Biochemist: How does a small helical protein cover a surface that mixes greasy helices with polar, charged loops? Our target is a glycosyl transferase family 28 C-terminal domain-containing protein from Bacillus.

Its sequence, possibly a single domain, is: MIFVTVGTQRFPFDRLIRTLDELVCKKSITESIFAQIGYSNYEPAYFKAKKLLTPEEFLEYMDCASVVITHGGTSSIIHALKRRKKVLVVPRRKKYKEHIDDHQVEIAQMFYESGMIEVVDDILYLEDVVEKVKQTEYKVYVENESRLINDLASYLKQI

The starting minibinder, 63 residues long, is: MMRKLTQIETFMGIDLAYAYPMRKFAELEKADPSVEPTEELYIELFEEGLKLIRERIKEVLSQ

Here is the predicted structure of the unmutated complex.
């Protein structure tokens, strides 16, 4: 199963969801997909989707996935890496009105350069990179205990 | 002197900084549905969020 999550920001991410739907429709992706689509306007026809997930649902889908496709949110990437999942990041872009700026590109680039994830910037390459991510070995994320990381993770939930 | 942040700590702070104005827009809209998400309001909220995050980091690292 492929788990797709695009975060909870009040911006659509139809570029990703529509492309995935087309790839499933033409059988370029044969794995089942479940997608958390947030505030996206496009409703997929060929896989199941939900706008928002409870924390329990989110972790359950993370556990069931073999591949996680996510936006460039640090928390989502780390959740998947802690579970030893294959991770493909499609960063939200300002030019597509998916976010207010391109900060997710920088986040994705850092994890990519460390060898832990795959990144798709140009959506035309999504099909090829989905296949690549399944066949590639990535560097293991080593969880470092940090009082600041733990505090910021908790503080982030409260805002 | 406070220690240098790790890359992951830095990115957690960046995520927090971009999450704050979106959350505050939602709170303001709930209290007053006529609130408009102007560029000026966004900048004001973003600066407020950066201040809160920097203060939180200093507080944690000073313990």

Structural biologist: It has to bury hydrophobic surface while finding partners for the polar groups it covers. The structures and binding effects here are all computed, so take them as plausible guesses rather than measurements. Each round mutates the incumbent, the best design so far, and is judged against it.

Biochemist: Where does L16I stand relative to the starting design?

Structural biologist: About level in predicted binding, so the start remains the incumbent. Leu16, on the binder's first helix, rests against target Leu156 and Ile159. Isoleucine also reaches target Leu152 and Tyr155, but elsewhere binder Glu29 loses its salt bridge to target Arg10. Either aliphatic side chain seems to suit this greasy patch.

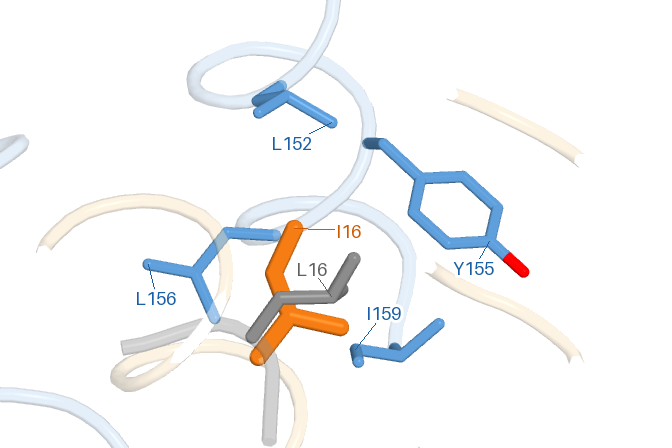
L16I, with the old side chain gray, the new one orange, and target Leu152, Tyr155, Leu156 and Ile159 blue. Throughout, dashed lines are the polar contacts of just the one model drawn; a bond that most other predictions lack is treated as absent in the text.

Biochemist: Give a verdict on M12Q: tighter, looser or the same?

Structural biologist: Tighter, the model says, making it the new incumbent. In the first helix, Met12 lies against target Leu152, whereas glutamine meets target Thr74, Ile78 and Ile149. Binder Tyr18 also gains a backbone hydrogen bond to target Gln9, though some packing elsewhere is lost. A slender side chain with a polar tip may suit this border between a threonine and hydrophobic residues.

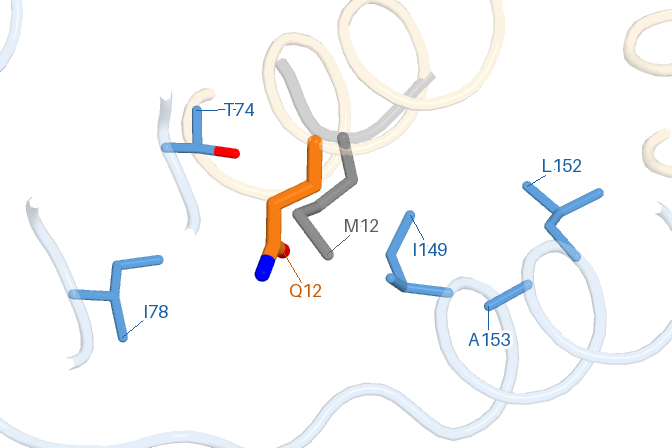
M12Q with target Thr74, Ile78, Ile149 and Leu152.

Biochemist: How does A26G look for binding?

Structural biologist: Poor; predicted binding deteriorates, so alanine stays. Neither residue has a steady target contact, although binder Gln12 slips off target Thr74. The contacts explain little here; perhaps glycine's flexibility destabilizes the first helix.

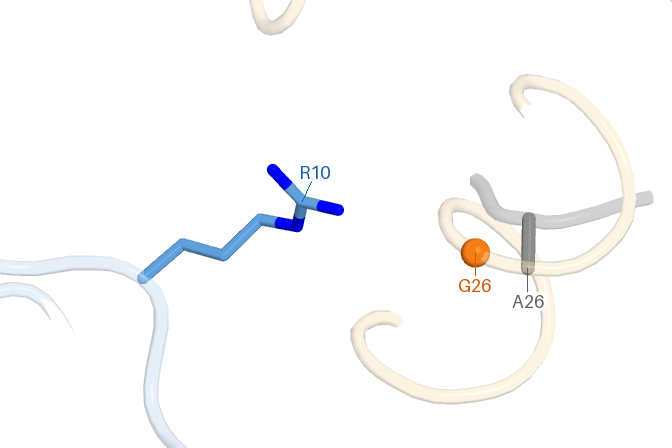
A26G with target Arg10.

Biochemist: Would R23W outcompete the incumbent?

Structural biologist: Yes, it is predicted to, and it takes over. Arg23, on the first helix, hydrogen-bonds to the backbone of target Leu156 and Ile159 and leans on Lys157. Tryptophan gives up those bonds and lies against target Leu156 and Lys157. Burying its broad ring may pay for the loss, but contacts around target Thr74 also shift, so the cause is uncertain.

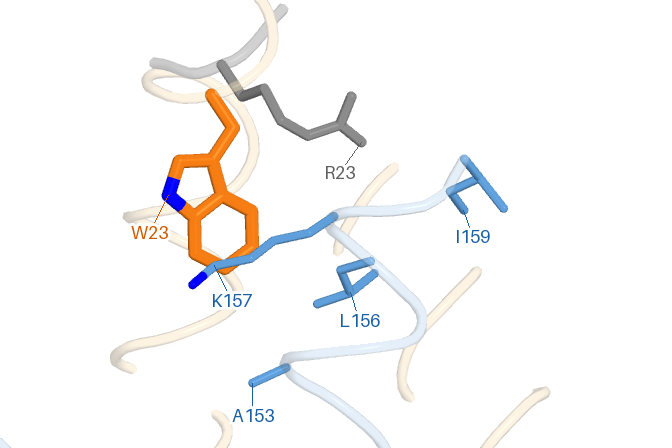
R23W with target Ala153, Leu156, Lys157 and Ile159.

Biochemist: With P21M and W23R together, is binding tightened or loosened?

Structural biologist: Tightened, by the look of the prediction, and both carry forward. Binder Pro21 has no steady contact, while methionine grazes target Phe11, His99 and Ile100. The restored Arg23 trades tryptophan's packing for a hydrogen bond to the backbone of target Leu156. Only Met21 distinguishes this design from the earlier M12Q incumbent, so it earns the credit. Proline lacks a backbone amide hydrogen, and replacing it probably steadies the first helix.

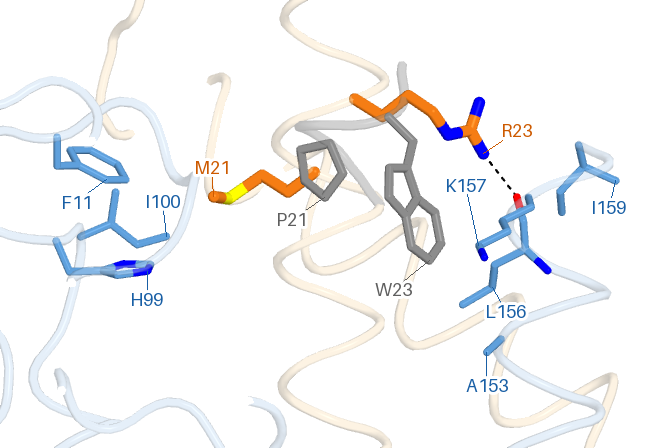
P21M and W23R with target Phe11, His99, Ile100, Leu156 and Lys157.

Biochemist: Hypothetically, would A26D with I53V make binding worse or better?

Structural biologist: Better, as computed, and the pair joins the incumbent. Binder Ala26 only brushes target Arg10, but aspartate forms a salt bridge with it. On the second helix, valine keeps isoleucine's contacts with target Leu152 and Leu156. The new charge pair is a tempting explanation, but neither mutation appears alone, so neither can be credited.

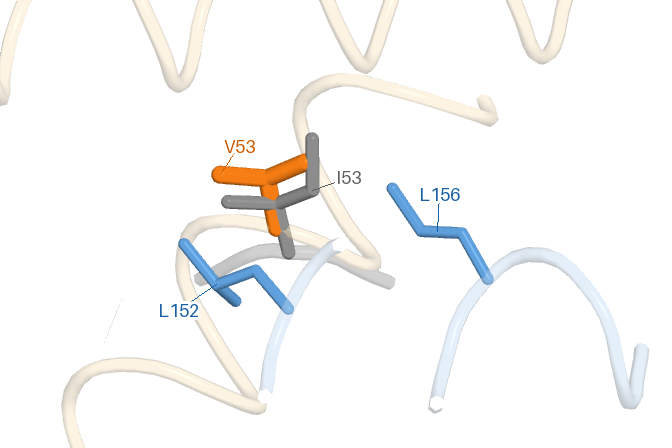
I53V with target Leu152 and Leu156.

Biochemist: Where does F25Y stand against the incumbent?

Structural biologist: Roughly level in the model, so phenylalanine stays. This first-helix residue goes from skimming target Arg10 to resting on it, while binder Tyr18 loses its backbone bond to target Gln9. The added hydroxyl seems to bring no net benefit.

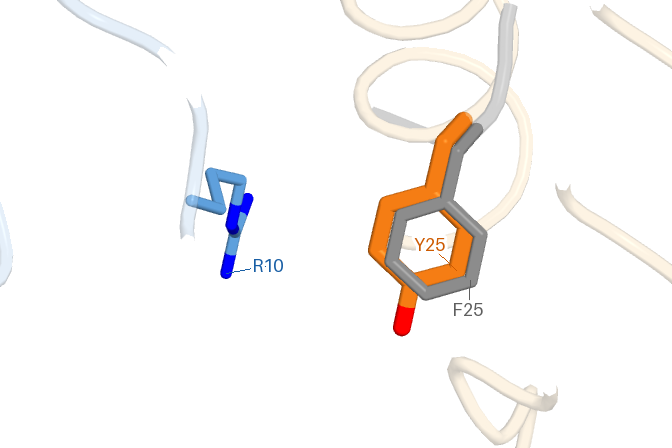
F25Y with target Arg10.

Biochemist: Your verdict on R56V?

Structural biologist: Looser, by prediction, so arginine is retained. From the second helix, Arg56 pairs with target Asp151 and lies along Leu152 and Tyr155. Valine keeps that packing but cannot form the salt bridge, and binder Leu16 and Val53 both lose touch with target Leu156. The position seems to need arginine's reach and charge as well as its hydrocarbon stem.

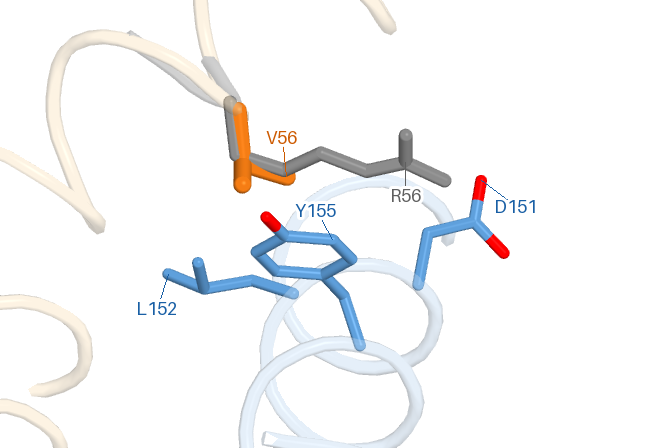
R56V with target Asp151, Leu152 and Tyr155.

Biochemist: How does F11D in the binder look?

Structural biologist: Very poor; predicted binding deteriorates sharply, and the incumbent stands. The binder's Phe11, on the first helix, sits against target Glu106, Ile107 and Met110. With aspartate, the model cannot place the binder reliably. Presumably it is costly both to lose the ring and to bring a negative charge near hydrophobic residues and a glutamate.

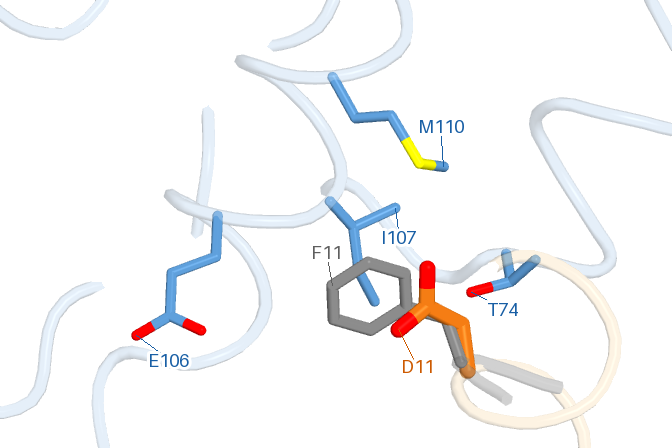
F11D with target Thr74, Glu106, Ile107 and Met110.

Biochemist: Would Y18F outcompete the incumbent?

Structural biologist: Plausibly not; they are modelled as evenly matched, and tyrosine stays. Tyr18, on the first helix, nestles among target His99, Ile100, Asp101 and His103, hydrogen-bonding to the last two. Phenylalanine loses the hydrogen bonds but still contacts both histidines and the isoleucine. That suggests the ring matters more than the hydroxyl.

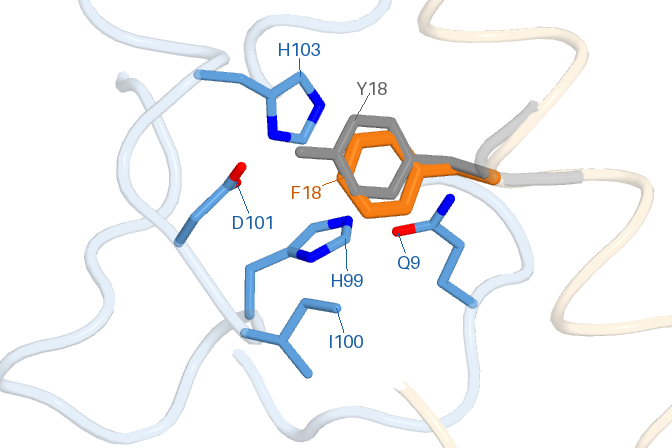
Y18F with target Gln9, His99, Ile100, Asp101 and His103.

Biochemist: Does G13V tighten or loosen binding?

Structural biologist: It loosens it greatly in the prediction, so glycine remains. Binder Gly13 just grazes target Ile149, and valine only brushes that residue and Leu152. Meanwhile, binder Ile8, Gln12 and Tyr18 lose contacts with target Phe111, Thr74 and Gln9, respectively. I infer that a branched side chain here nudges the first helix out of its seat.

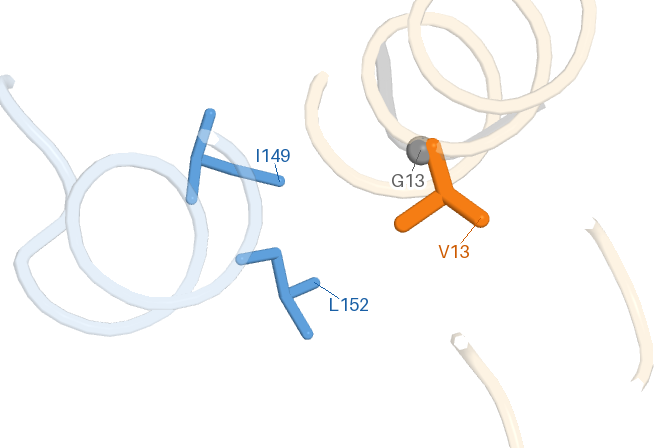
G13V with target Ile149 and Leu152.

Biochemist: Would I8E with D15E make the binder worse or better?

Structural biologist: Far worse in computed binding, and neither first-helix mutation is kept. Ile8 lies against target Met110 and Phe111; glutamate instead meets target Ile78 and hydrogen-bonds to Tyr141. Binder Asp15 bonds to both the backbone and side chain of target Thr74, whereas the longer glutamate keeps just the backbone bond and also touches Gly73. Charge in a greasy spot or an overlong acid could be responsible, but the two effects cannot be separated.

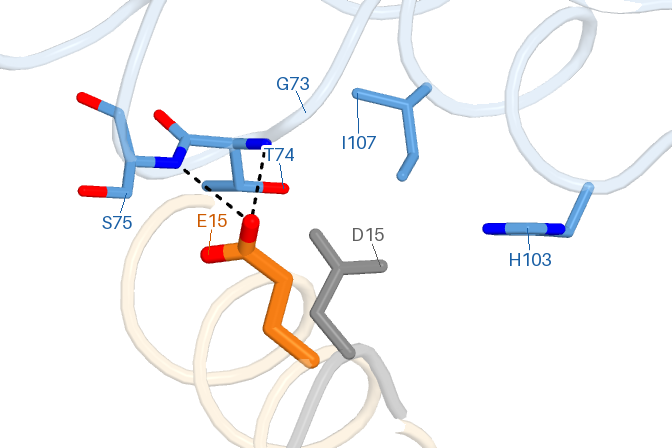
D15E with target Gly73, Thr74 and Ser75.

Biochemist: Where does D15H stand relative to the incumbent?

Structural biologist: Far behind in predicted binding, so aspartate stays. Where Asp15 grips target Thr74, the histidine variant yields no trustworthy arrangement, leaving no new contacts to read. A bulky ring probably cannot mimic a compact carboxylate accepting hydrogen bonds from both backbone and hydroxyl.

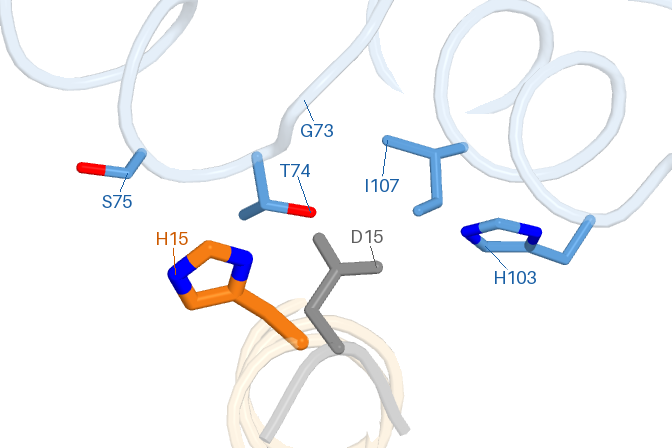
D15H with target Gly73, Thr74, Ser75, His103 and Ile107.

Biochemist: And Q12L with M21P: tighter, looser or the same?

Structural biologist: Much looser, according to the model, and both are dropped. Leucine keeps glutamine's contacts with target Thr74 and Ile149 but exchanges Ile78 for Ser75 and Leu152. Proline loses methionine's contact with target Phe11 and may distort the helix. The earlier comparison makes proline a suspect, but leucine's share is unknown.

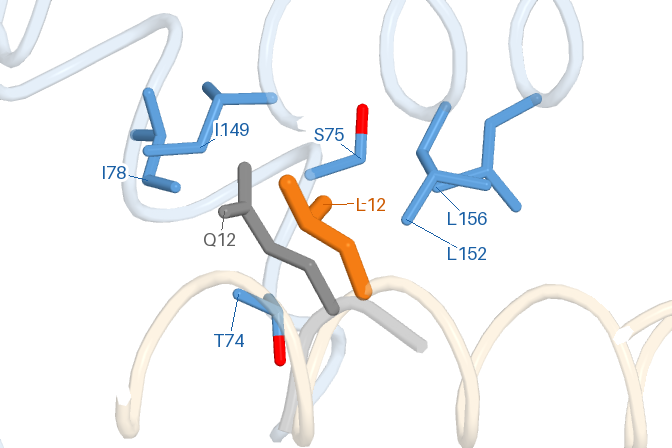
Q12L with target Thr74, Ser75, Ile78, Ile149 and Leu152.

Biochemist: How does F25V look for binding?

Structural biologist: Unremarkable, with predicted binding about unchanged, so the incumbent holds. Valine rests against target Arg10, which phenylalanine only skims, and other contacts come and go. Taken with the tyrosine result, this suggests a tolerant position that needs no ring.

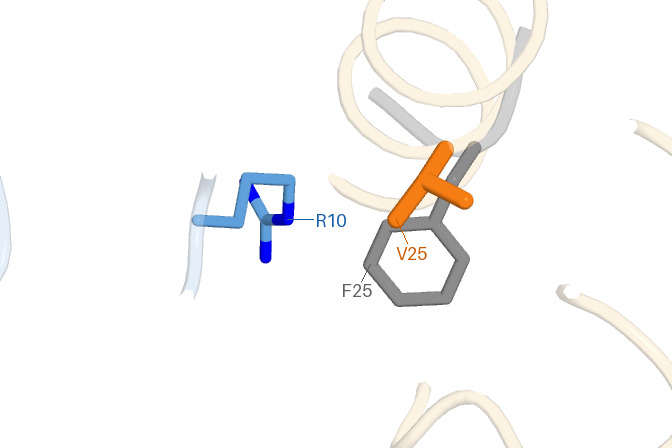
F25V with target Arg10.

Biochemist: Would a variant with D15T and E29A outcompete the incumbent?

Structural biologist: No, it is expected to lose badly, so both acids stay. Threonine still hydrogen-bonds to target Thr74 but lacks aspartate's packing and its bond to the backbone. Farther along the first helix, alanine removes Glu29's salt bridge to target Arg10. Either loss could matter, and the blame cannot be divided.

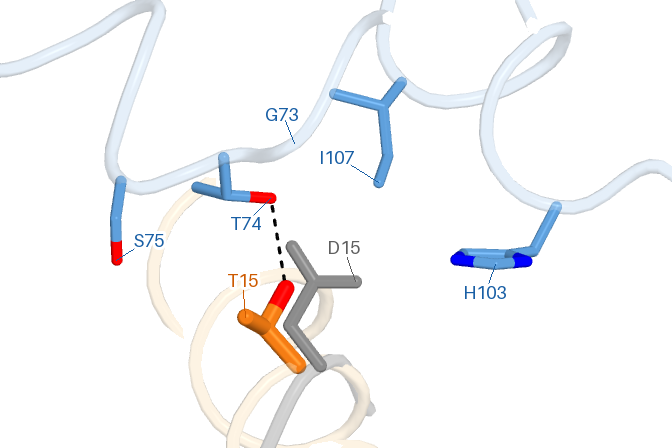
D15T with target Gly73, Thr74 and Ser75.

Biochemist: With Q12Y, is binding tightened or loosened?

Structural biologist: Greatly loosened, as modelled, so glutamine remains. Tyrosine still meets target Thr74 and Ile149 but swaps Ile78 for Ser75. Binder Leu5, Tyr18 and Met22 also lose contacts with target Leu148, Gln9 and Phe11, respectively. The rigid ring may be too large to let the helix settle.

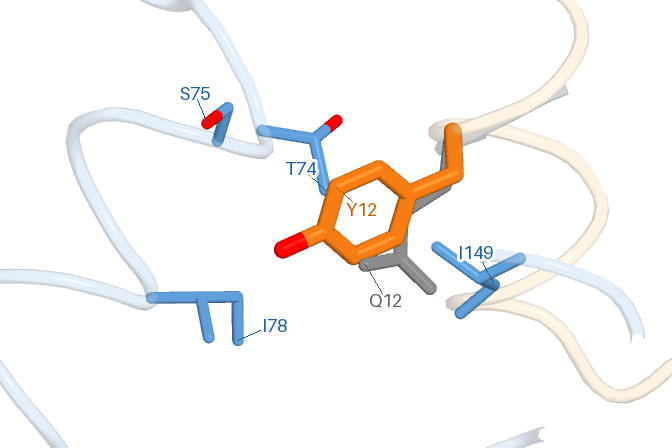
Q12Y with target Thr74, Ser75, Ile78 and Ile149.

Biochemist: Which design comes out best overall?

Structural biologist: The one carrying M12Q, P21M, A26D and I53V. It is predicted to bind far better than the start, and the model is confident about its interface.

Its sequence is: MMRKLTQIETFQGIDLAYAYMMRKFDELEKADPSVEPTEELYIELFEEGLKLVRERIKEVLSQ

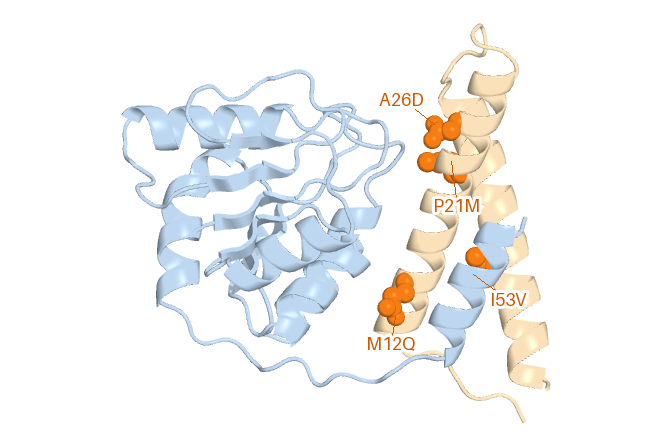
The final complex, with the target pale blue, the binder pale orange, and side chains that differ from the start as orange spheres.

Biochemist: So what does this target want from a binder?

Structural biologist: The predictions favor a closely fitted first helix. Hydrophobic binder Ile8 and Phe11 cover the target helix around Met110. Slender, polar Gln12 and short, acidic Asp15 meet target Thr74, with tiny Gly13 apparently leaving room for the fit. An aromatic ring at binder position 18 lies against target His99, Ile100 and His103, its hydroxyl optional, and methionine is preferred to proline at binder position 21.

Around that core, the favored design sets aliphatic residues at binder positions 16 and 53 against target Leu152 and Leu156. It also matches charges, with binder Asp26 and Glu29 facing target Arg10, and binder Arg56 facing target Asp151. Binder position 25 appears forgiving.

Within the binder, the predictions argue against an acid at 11, a large ring at 12, added bulk at 13, proline at 21, glycine at 26 and a short hydrophobic residue at 56. Every variant that replaces Asp15, alone or alongside another mutation, is predicted to bind far worse, so they favor leaving that carboxylate in place.